Changes to a minibinder against a GNAT family N-acetyltransferase

The target is a GNAT family N-acetyltransferase from the Terrabacteria group.

Target sequence: MKLEEIRERTPALLAKLVEVWEASVKATHHFLTEGERERIKTYVPLALQQVERLLAAWETPGKPLGFLGVSGDCLEMLFLSPQARCKGLGQRMLQRAIDEYGVTRLTVNQQNPQAVGFYRHMGFQITGSSPTDEQGGPYPLYAMSLPQGAPSPEGTSEKN

Starting binder sequence: QLNELPTRRVTVPAGGAKEEKAKIRVKFLNEDDEEVKAKVRVKILERKDGRLRVEIAYRPKKGETIFYIRAWVEGEEEDPVDVYLFPFLRQYGR

Predicted structure:
């Protein structure tokens, strides 16, 4: 398993990351209809092109286990394939984004309490909320931020 | 509770404008590139190296869908930054 910042975002690479996104969302977002998931899927390649920094986790060359996107100090995206879950990969990727990319902020759906719980374990605190998502849809969000100077206690408990 | 509005932080080039006097303009657009109305508050967080780091707090009007935000420095209309908004992009499966 290898973490790599992506320098060249080819269509073939992005298609593989869209597959990771799709598998992850199918396993975790049962409140979304298939139709809505397919609609959102059409925008995922644009989102992957838009983020300033893109980090991938590879099982083997060409086989992604997960990815993370950052713009400024904001985590824009973090997705793991279902097969890679519960093995500390998400914590490793996010810790690297905090330490090396300067991530301090994110938003997350209130309807995803497992993700909220994960970000709390990583030291993020809820600093705000919205009754709509960023487009104005009926999907409430939490804004979460790292306190400055907070230690990163979970990084030493993982096994590689 | 402290902030009920969606916010976005973006970096906008100042171009030839003086950083200390630069004024940020913002508009919101739907998928058809039509302007939609939203309450907006703009705060400049940092002025450095010909760039402005800007926080845009906004509230979409009921029934309006915002697909992207366009931001620019007044007088630099040919150099905007477009920020596309996507639901369900901050997911984690532990």
């Amino acid at each position: 398993m290898k973490l790599e910042e992506i320098r060249e975002r080819t269509p073939a690479l992005l298609a593989k990351l869209v597959e990771v996104w799709e598998a992850s969302v199918k396993a975790t977002h049962h409140f979304l209809t298939e139709g809505e998931r397919e609609r959102i899927k059409t925008y995922v390649p644009l989102a992957l092109q838009q983020v300033e920094r893109l980090l991938a986790a590879w099982e083997t060359p060409g086989k992604p286990l997960g990815f993370l996107g950052v713009s400024g100090d904001c985590l824009e995206m973090l997705f793991l394939s279902p097969q890679a879950r519960c093995k500390g990969l998400g914590q490793r990727m996010l810790q690297r984004a905090i330490d090396e990319y300067g991530v301090t902020r994110l938003t997350v759906n209130q309807q995803n309490p497992q993700a909220v719980g994960f970000y709390r374990h990583m030291g993020f605190q809820i600093t705000g909320s919205s009754p709509t998502d960023e487009q104005g849809g009926p999907y409430p969000l939490y804004a979460m931020s790292l306190p400055q100077g907070a230690p990163s206690p979970e990084g030493t408990s993982e096994k590689n | 509770q402290l902030n009920e509005l969606p916010t976005r932080r973006v970096t906008v080039p100042a171009g030839g404008a003086k950083e200390e006097k630069a004024k940020i303009r913002v508009k919101f657009l739907n998928e058809d590139d039509e302007e939609v109305k939203a309450k907006v508050r703009v705060k400049i967080l940092e002025r450095k190296d010909g760039r402005l780091r800007v926080e845009i707090a906004y509230r979409p009007k009921k029934g309006e869908t915002i697909f992207y935000i366009r931001a620019w420095v007044e007088g630099e209309e040919e150099d905007p930054v477009d920020v596309y908004l996507f639901p369900f992009l901050r997911q984690y499966g532990r």

All structures and binding outcomes here are predictions drawn from modeled interfaces, and none has been measured.

Summary for P6L+R90N: a predicted improvement over the starting design. In the binder's first strand, L6 keeps the proline's contact with target S130 and also reaches E134, against which binder Y58 stops packing. In the binder's C-terminal loop, R90 forms salt bridges with target E76 and E134 and hydrogen bonds to T107 and the L75 backbone, whereas N90 merely rests against T107. Those interactions appear dispensable in this combination, although neither change can be credited alone. Both are carried forward.

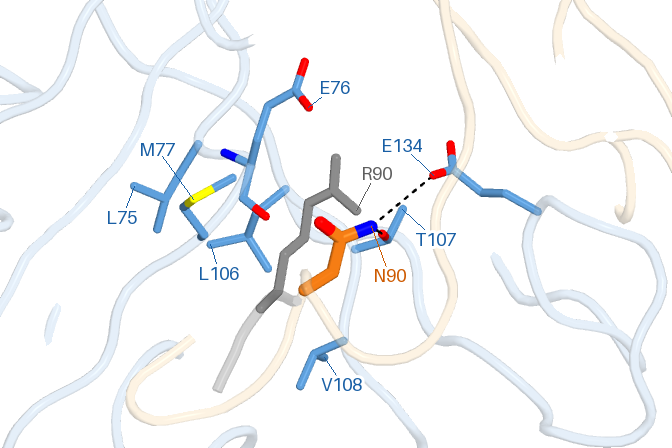
R90N near target E76, T107 and E134, with the old side chain gray, the new one orange and target residues blue. Throughout, dashed lines are the polar contacts of just the one model drawn; only those that persist from model to model count as bonds in the text.

The short version for E31D+L45I: likely no change in binding. Binder loop residue E31 hydrogen-bonds to target Y43, and the shorter aspartate loses that contact. Position 45, in the third strand, has no lasting contact with the target as either residue. The Y43 bond may be worth little, or a new bond from binder N90 to the target T107 backbone may offset it. The pair is not kept.

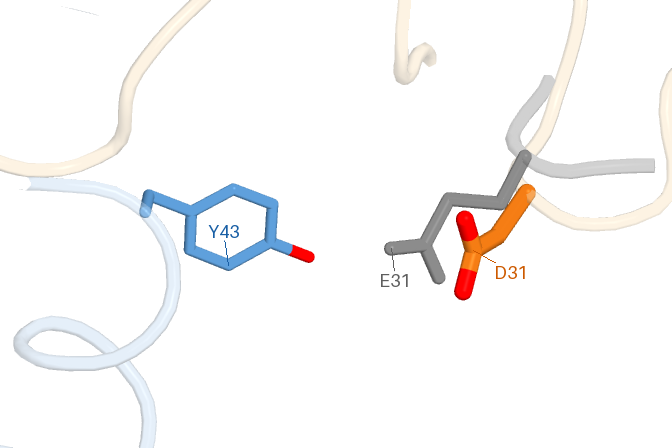
E31D beside target Y43.

It is Y92G whose consequences are reported here: predicted binding holds. In the binder's C-terminal loop, Y92 lies against target R85, A115 and F118. Glycine gives up this packing but makes a backbone hydrogen bond to target Y119, while binder N90 gains contacts with Y119 and the T107 backbone. Small adjustments of the loop seem to make up for the missing ring. The best design so far retains Y92.

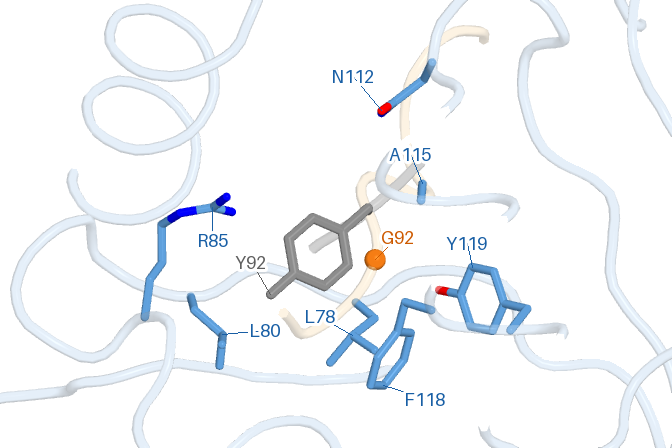
Y92G among target R85, A115, F118 and Y119.

The predicted affinity conferred by R8L+I66R trails that of the best design so far. In the binder's first strand, R8 forms salt bridges with target E76 and E134, while the uncharged L8 only grazes R105. At loop position 66, arginine preserves the backbone hydrogen bond to target Q135. Losing the charge pairing is a plausible cause, but the changes are not tested separately, and the contact between binder P60 and target G136 also disappears. Neither is kept.

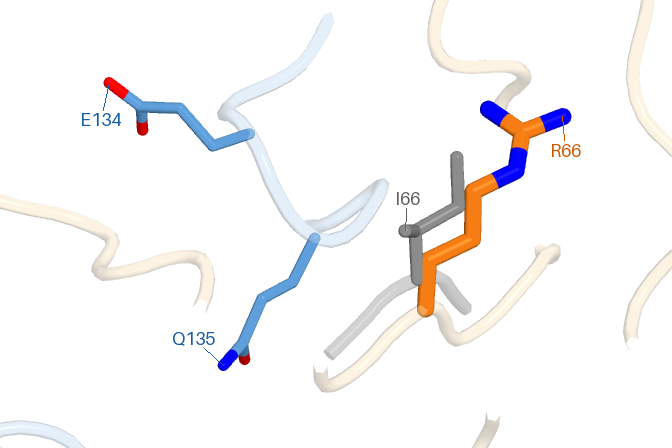
I66R beside target E134 and Q135.

The P87I+Y92L variant should bind less tightly than the best design so far. Both positions lie in the binder's C-terminal loop. I87 keeps the proline's contacts with target I40 and Q135 and adds D133, whereas L92 trades the tyrosine's packing for glancing contacts with L78, F79 and A115. Since glycine is tolerated at 92, the missing ring is an unlikely explanation by itself. Leucine may fit poorly, or the loop may need proline's rigidity. The pair is set aside.

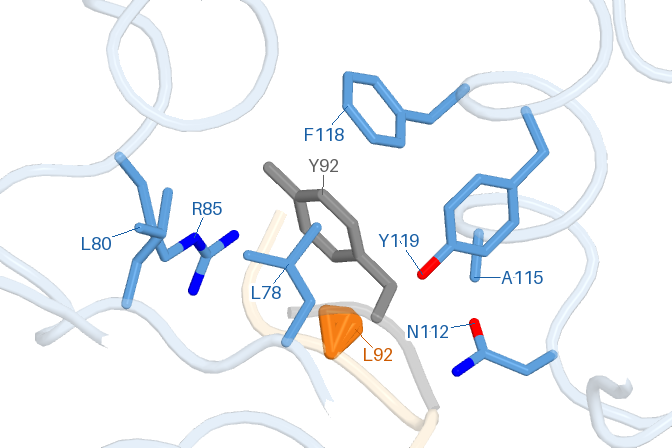
Y92L among target L78, R85, A115 and F118.

Summary for T7S+G93N: a neutral change in predicted binding. In the binder's first strand, T7 hydrogen-bonds to target R105, which S7 only brushes. Near the C-terminus, G93 has little contact with the target, while N93 meets T28 and hydrogen-bonds to R85. The loss and gain may cancel, or both may be minor. Neither change is adopted.

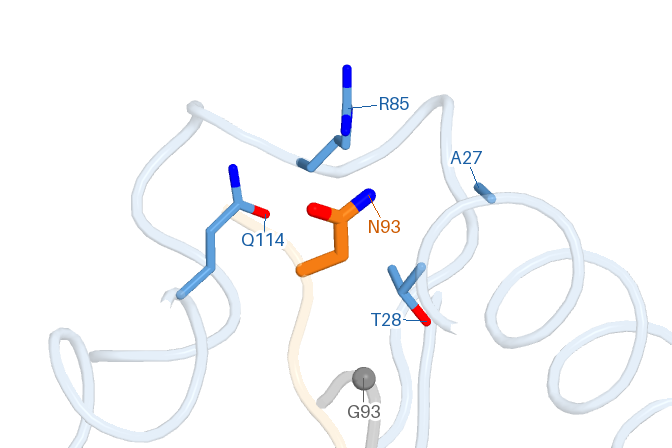
G93N near target T28 and R85, with the old binder laid onto the new pose.

The short version for F88A: likely better binding. In the binder's C-terminal loop, F88 sits among target F31, L32, I40, N109 and Y139. Alanine keeps only Y139 from this group but gains a backbone hydrogen bond to target D133, and binder F67 now reaches target L46. Removing an aromatic ring from largely hydrophobic surroundings is usually costly, so the result suggests that this ring crowds the site or holds the backbone away from D133. F88A joins P6L+R90N in the best design so far.

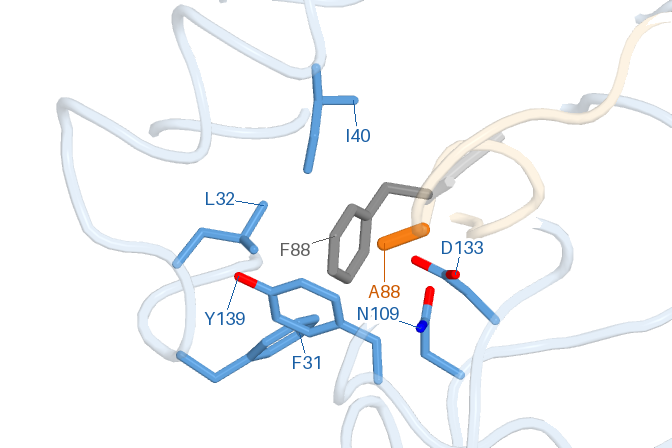
F88A among target F31, L32, I40, N109, D133 and Y139.

It is I66N that is considered next: predicted binding worsens sharply. Binder loop residue I66 makes a backbone hydrogen bond to target Q135, but the variant cannot be placed reliably on the target, so its contacts are unknown. Arginine preserves this bond in an earlier candidate, so isoleucine is not essential to it. Asparagine, short and polar, may favor a different loop shape. I66 stays.

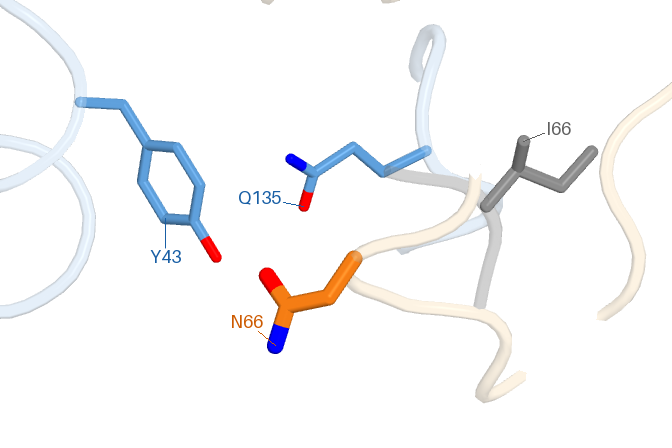
I66N near target Y43 and Q135, with the variant laid onto the earlier design's pose.

The predicted affinity conferred by E4G+T65R about equals that of the best design so far. Both binder loop positions initially just skim the target. G4 makes a backbone hydrogen bond to target S129 as binder N3 loses its own, in effect moving the bond along the chain. R65 lies against target G136 and G137 and hydrogen-bonds to the G136 backbone. These added contacts bring no evident benefit, and the pair is not kept.

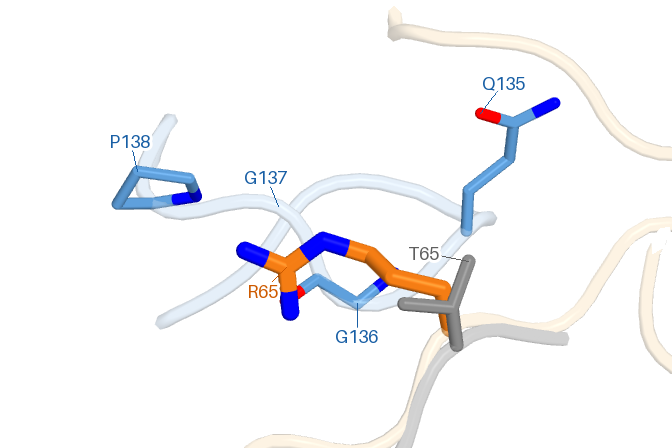
T65R beside target Q135, G136, G137 and P138.

The R53L variant should bind about as well as the best design so far. R53, in the binder's fourth strand, forms a salt bridge with target D73 in the starting design, but by this stage only grazes G72 and D73. Leucine makes no lasting contact, and there is apparently little here to lose. R53 is retained.

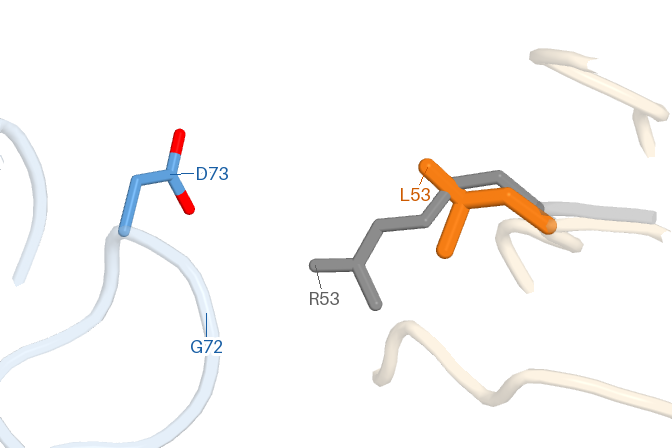
R53L near target G72 and D73.

Summary for P60N: a large predicted setback. P60, in the binder's fourth strand, rests against target G136, and with asparagine the complex has no dependable modeled arrangement. Proline restricts the backbone and offers a compact nonpolar surface that suits close approach to a glycine. Losing either property could explain the result, so the inference is tentative. The change is dropped.

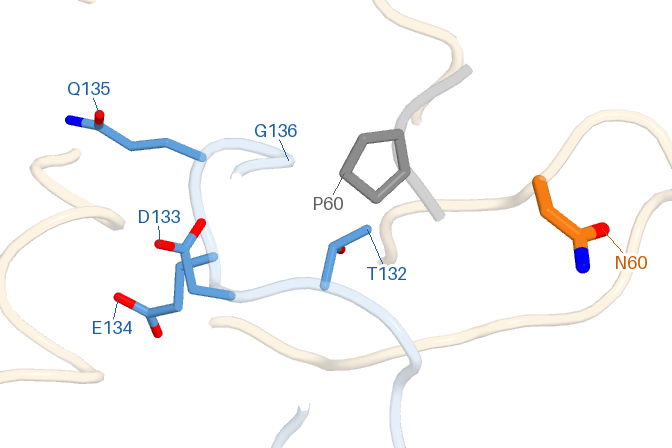
P60N near target T132 to G136, with the variant laid onto the earlier design's pose.

The short version for L85F: likely much worse binding. In the binder's C-terminal loop, L85 lies against target E134 and hydrogen-bonds through its backbone to Q135. Phenylalanine contacts Q135 but loses both original interactions. The binder shifts, and despite some new contacts from its L89 and N90, it gives up others with target S129, Y43 and L46. The rigid ring probably does not fit the space that leucine occupies. L85 stays.

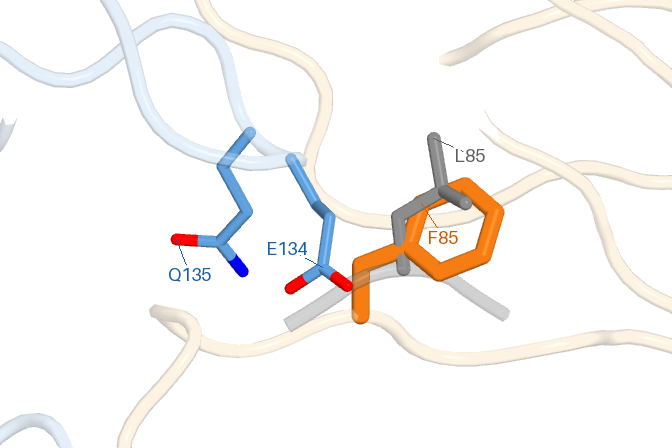
L85F beside target E134 and Q135.

It is R9W+G93H whose consequences follow: predicted binding worsens greatly. In the binder's first strand, R9 forms a salt bridge with target D73, despite lying against the like-charged R105. W9 instead contacts target S71, G72 and C74, and the nearby binder residues N3 and L6 lose their contacts with target S129 and S130. Near the C-terminus, H93 presses against target L80 and R85, where glycine makes little contact. Disruption around the first strand is plausible, but histidine may contribute too. Neither is kept.

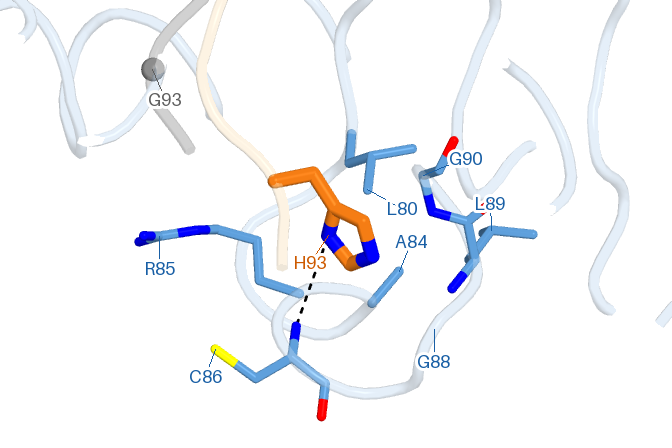
G93H near target L80 and R85, with the old binder laid onto the new pose.

The predicted affinity conferred by E31I+F86S falls below that of the best design so far. Binder I31 cannot make the glutamate's hydrogen bond to target Y43. In the binder's C-terminal loop, F86 covers target helix residues Y43, L46 and A47 and makes a backbone hydrogen bond to E134, all of which serine reduces to slight contact at most. Because the Y43 bond is lost without penalty in E31D+L45I, F86S is the likelier cause, though it is not isolated. The pair is dropped.

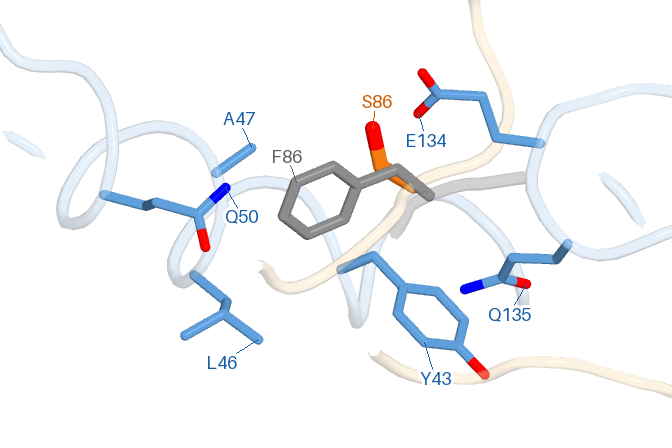
F86S near target Y43, L46, A47 and E134.

The F86K+P87H variant should bind less tightly than the best design so far. Binder K86 leaves the target helix to form salt bridges with E76 and E134 and a hydrogen bond to T107. H87 keeps the proline's contacts with target I40 and Y43 and hydrogen-bonds to Q135. These polar gains apparently do not repay the loss of aromatic packing, proline rigidity or both, perhaps because polar groups must shed water to bind. Neither change is adopted.

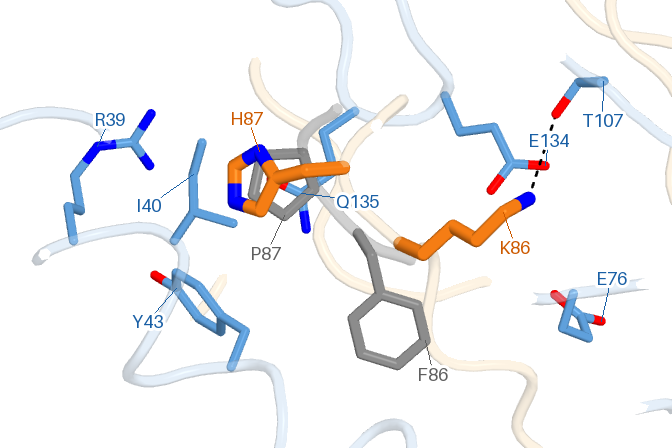
F86K+P87H among target I40, Y43, E76, T107, E134 and Q135.

Summary for L85Y: a large predicted setback. Binder Y85 keeps the leucine's contact with target E134 but loses the backbone hydrogen bond to Q135. The adjacent binder F86 loses its backbone bond to E134, and binder F67 and Y84 lose packing with target L46 and Q50, respectively. Together with L85F, this suggests that an aromatic ring here disturbs the seating of the loop. Leucine is retained.

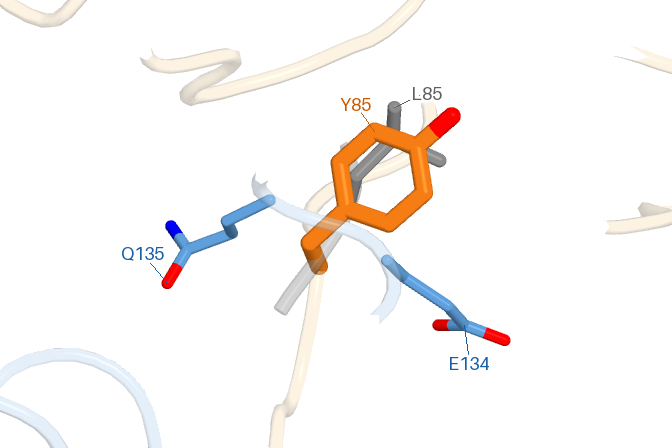
L85Y beside target E134 and Q135.

The best design overall carries P6L+F88A+R90N. Its interface is modeled with confidence, and it is predicted to bind far better than the starting design.

Final binder sequence: QLNELLTRRVTVPAGGAKEEKAKIRVKFLNEDDEEVKAKVRVKILERKDGRLRVEIAYRPKKGETIFYIRAWVEGEEEDPVDVYLFPALNQYGR

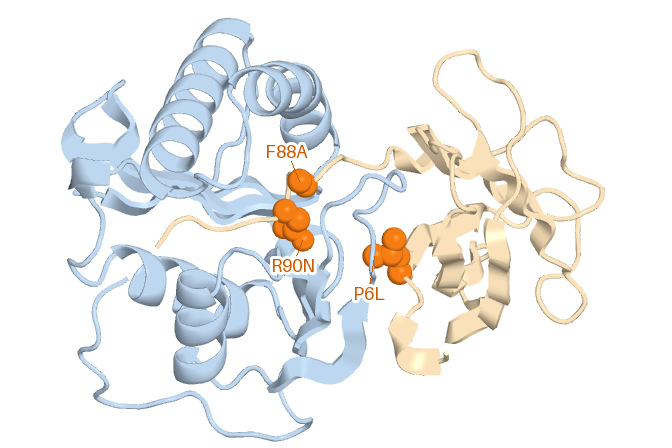
The final complex, with the target pale blue, the binder pale orange and side chains that differ from the start as orange spheres.

The predictions favor a binder that fits closely along the target's D133 to G136 loop, using backbone hydrogen bonds from binder positions 58, 66, 85, 86 and 88. The clearest preferences, each resting on single changes, are proline over asparagine at 60, isoleucine over asparagine at 66, leucine over an aromatic ring at 85, and alanine over phenylalanine at 88.

Paired changes give more tentative support to nonpolar cover for the target's I40 to A47 helical surface, supplied by binder F86 and P87 alongside F67 and Y84. They also support keeping binder R8 opposite target E76 and E134, and R9 opposite D73. Binder L6 and N90 are favored as a pair, while positions 4, 7, 31, 45, 53, 65, 92 and 93 each tolerate a change in at least one candidate. The predictions argue against added bulk at 85 or 88, against small or charged residues at 86, and against assuming that more contacts or salt bridges mean tighter binding.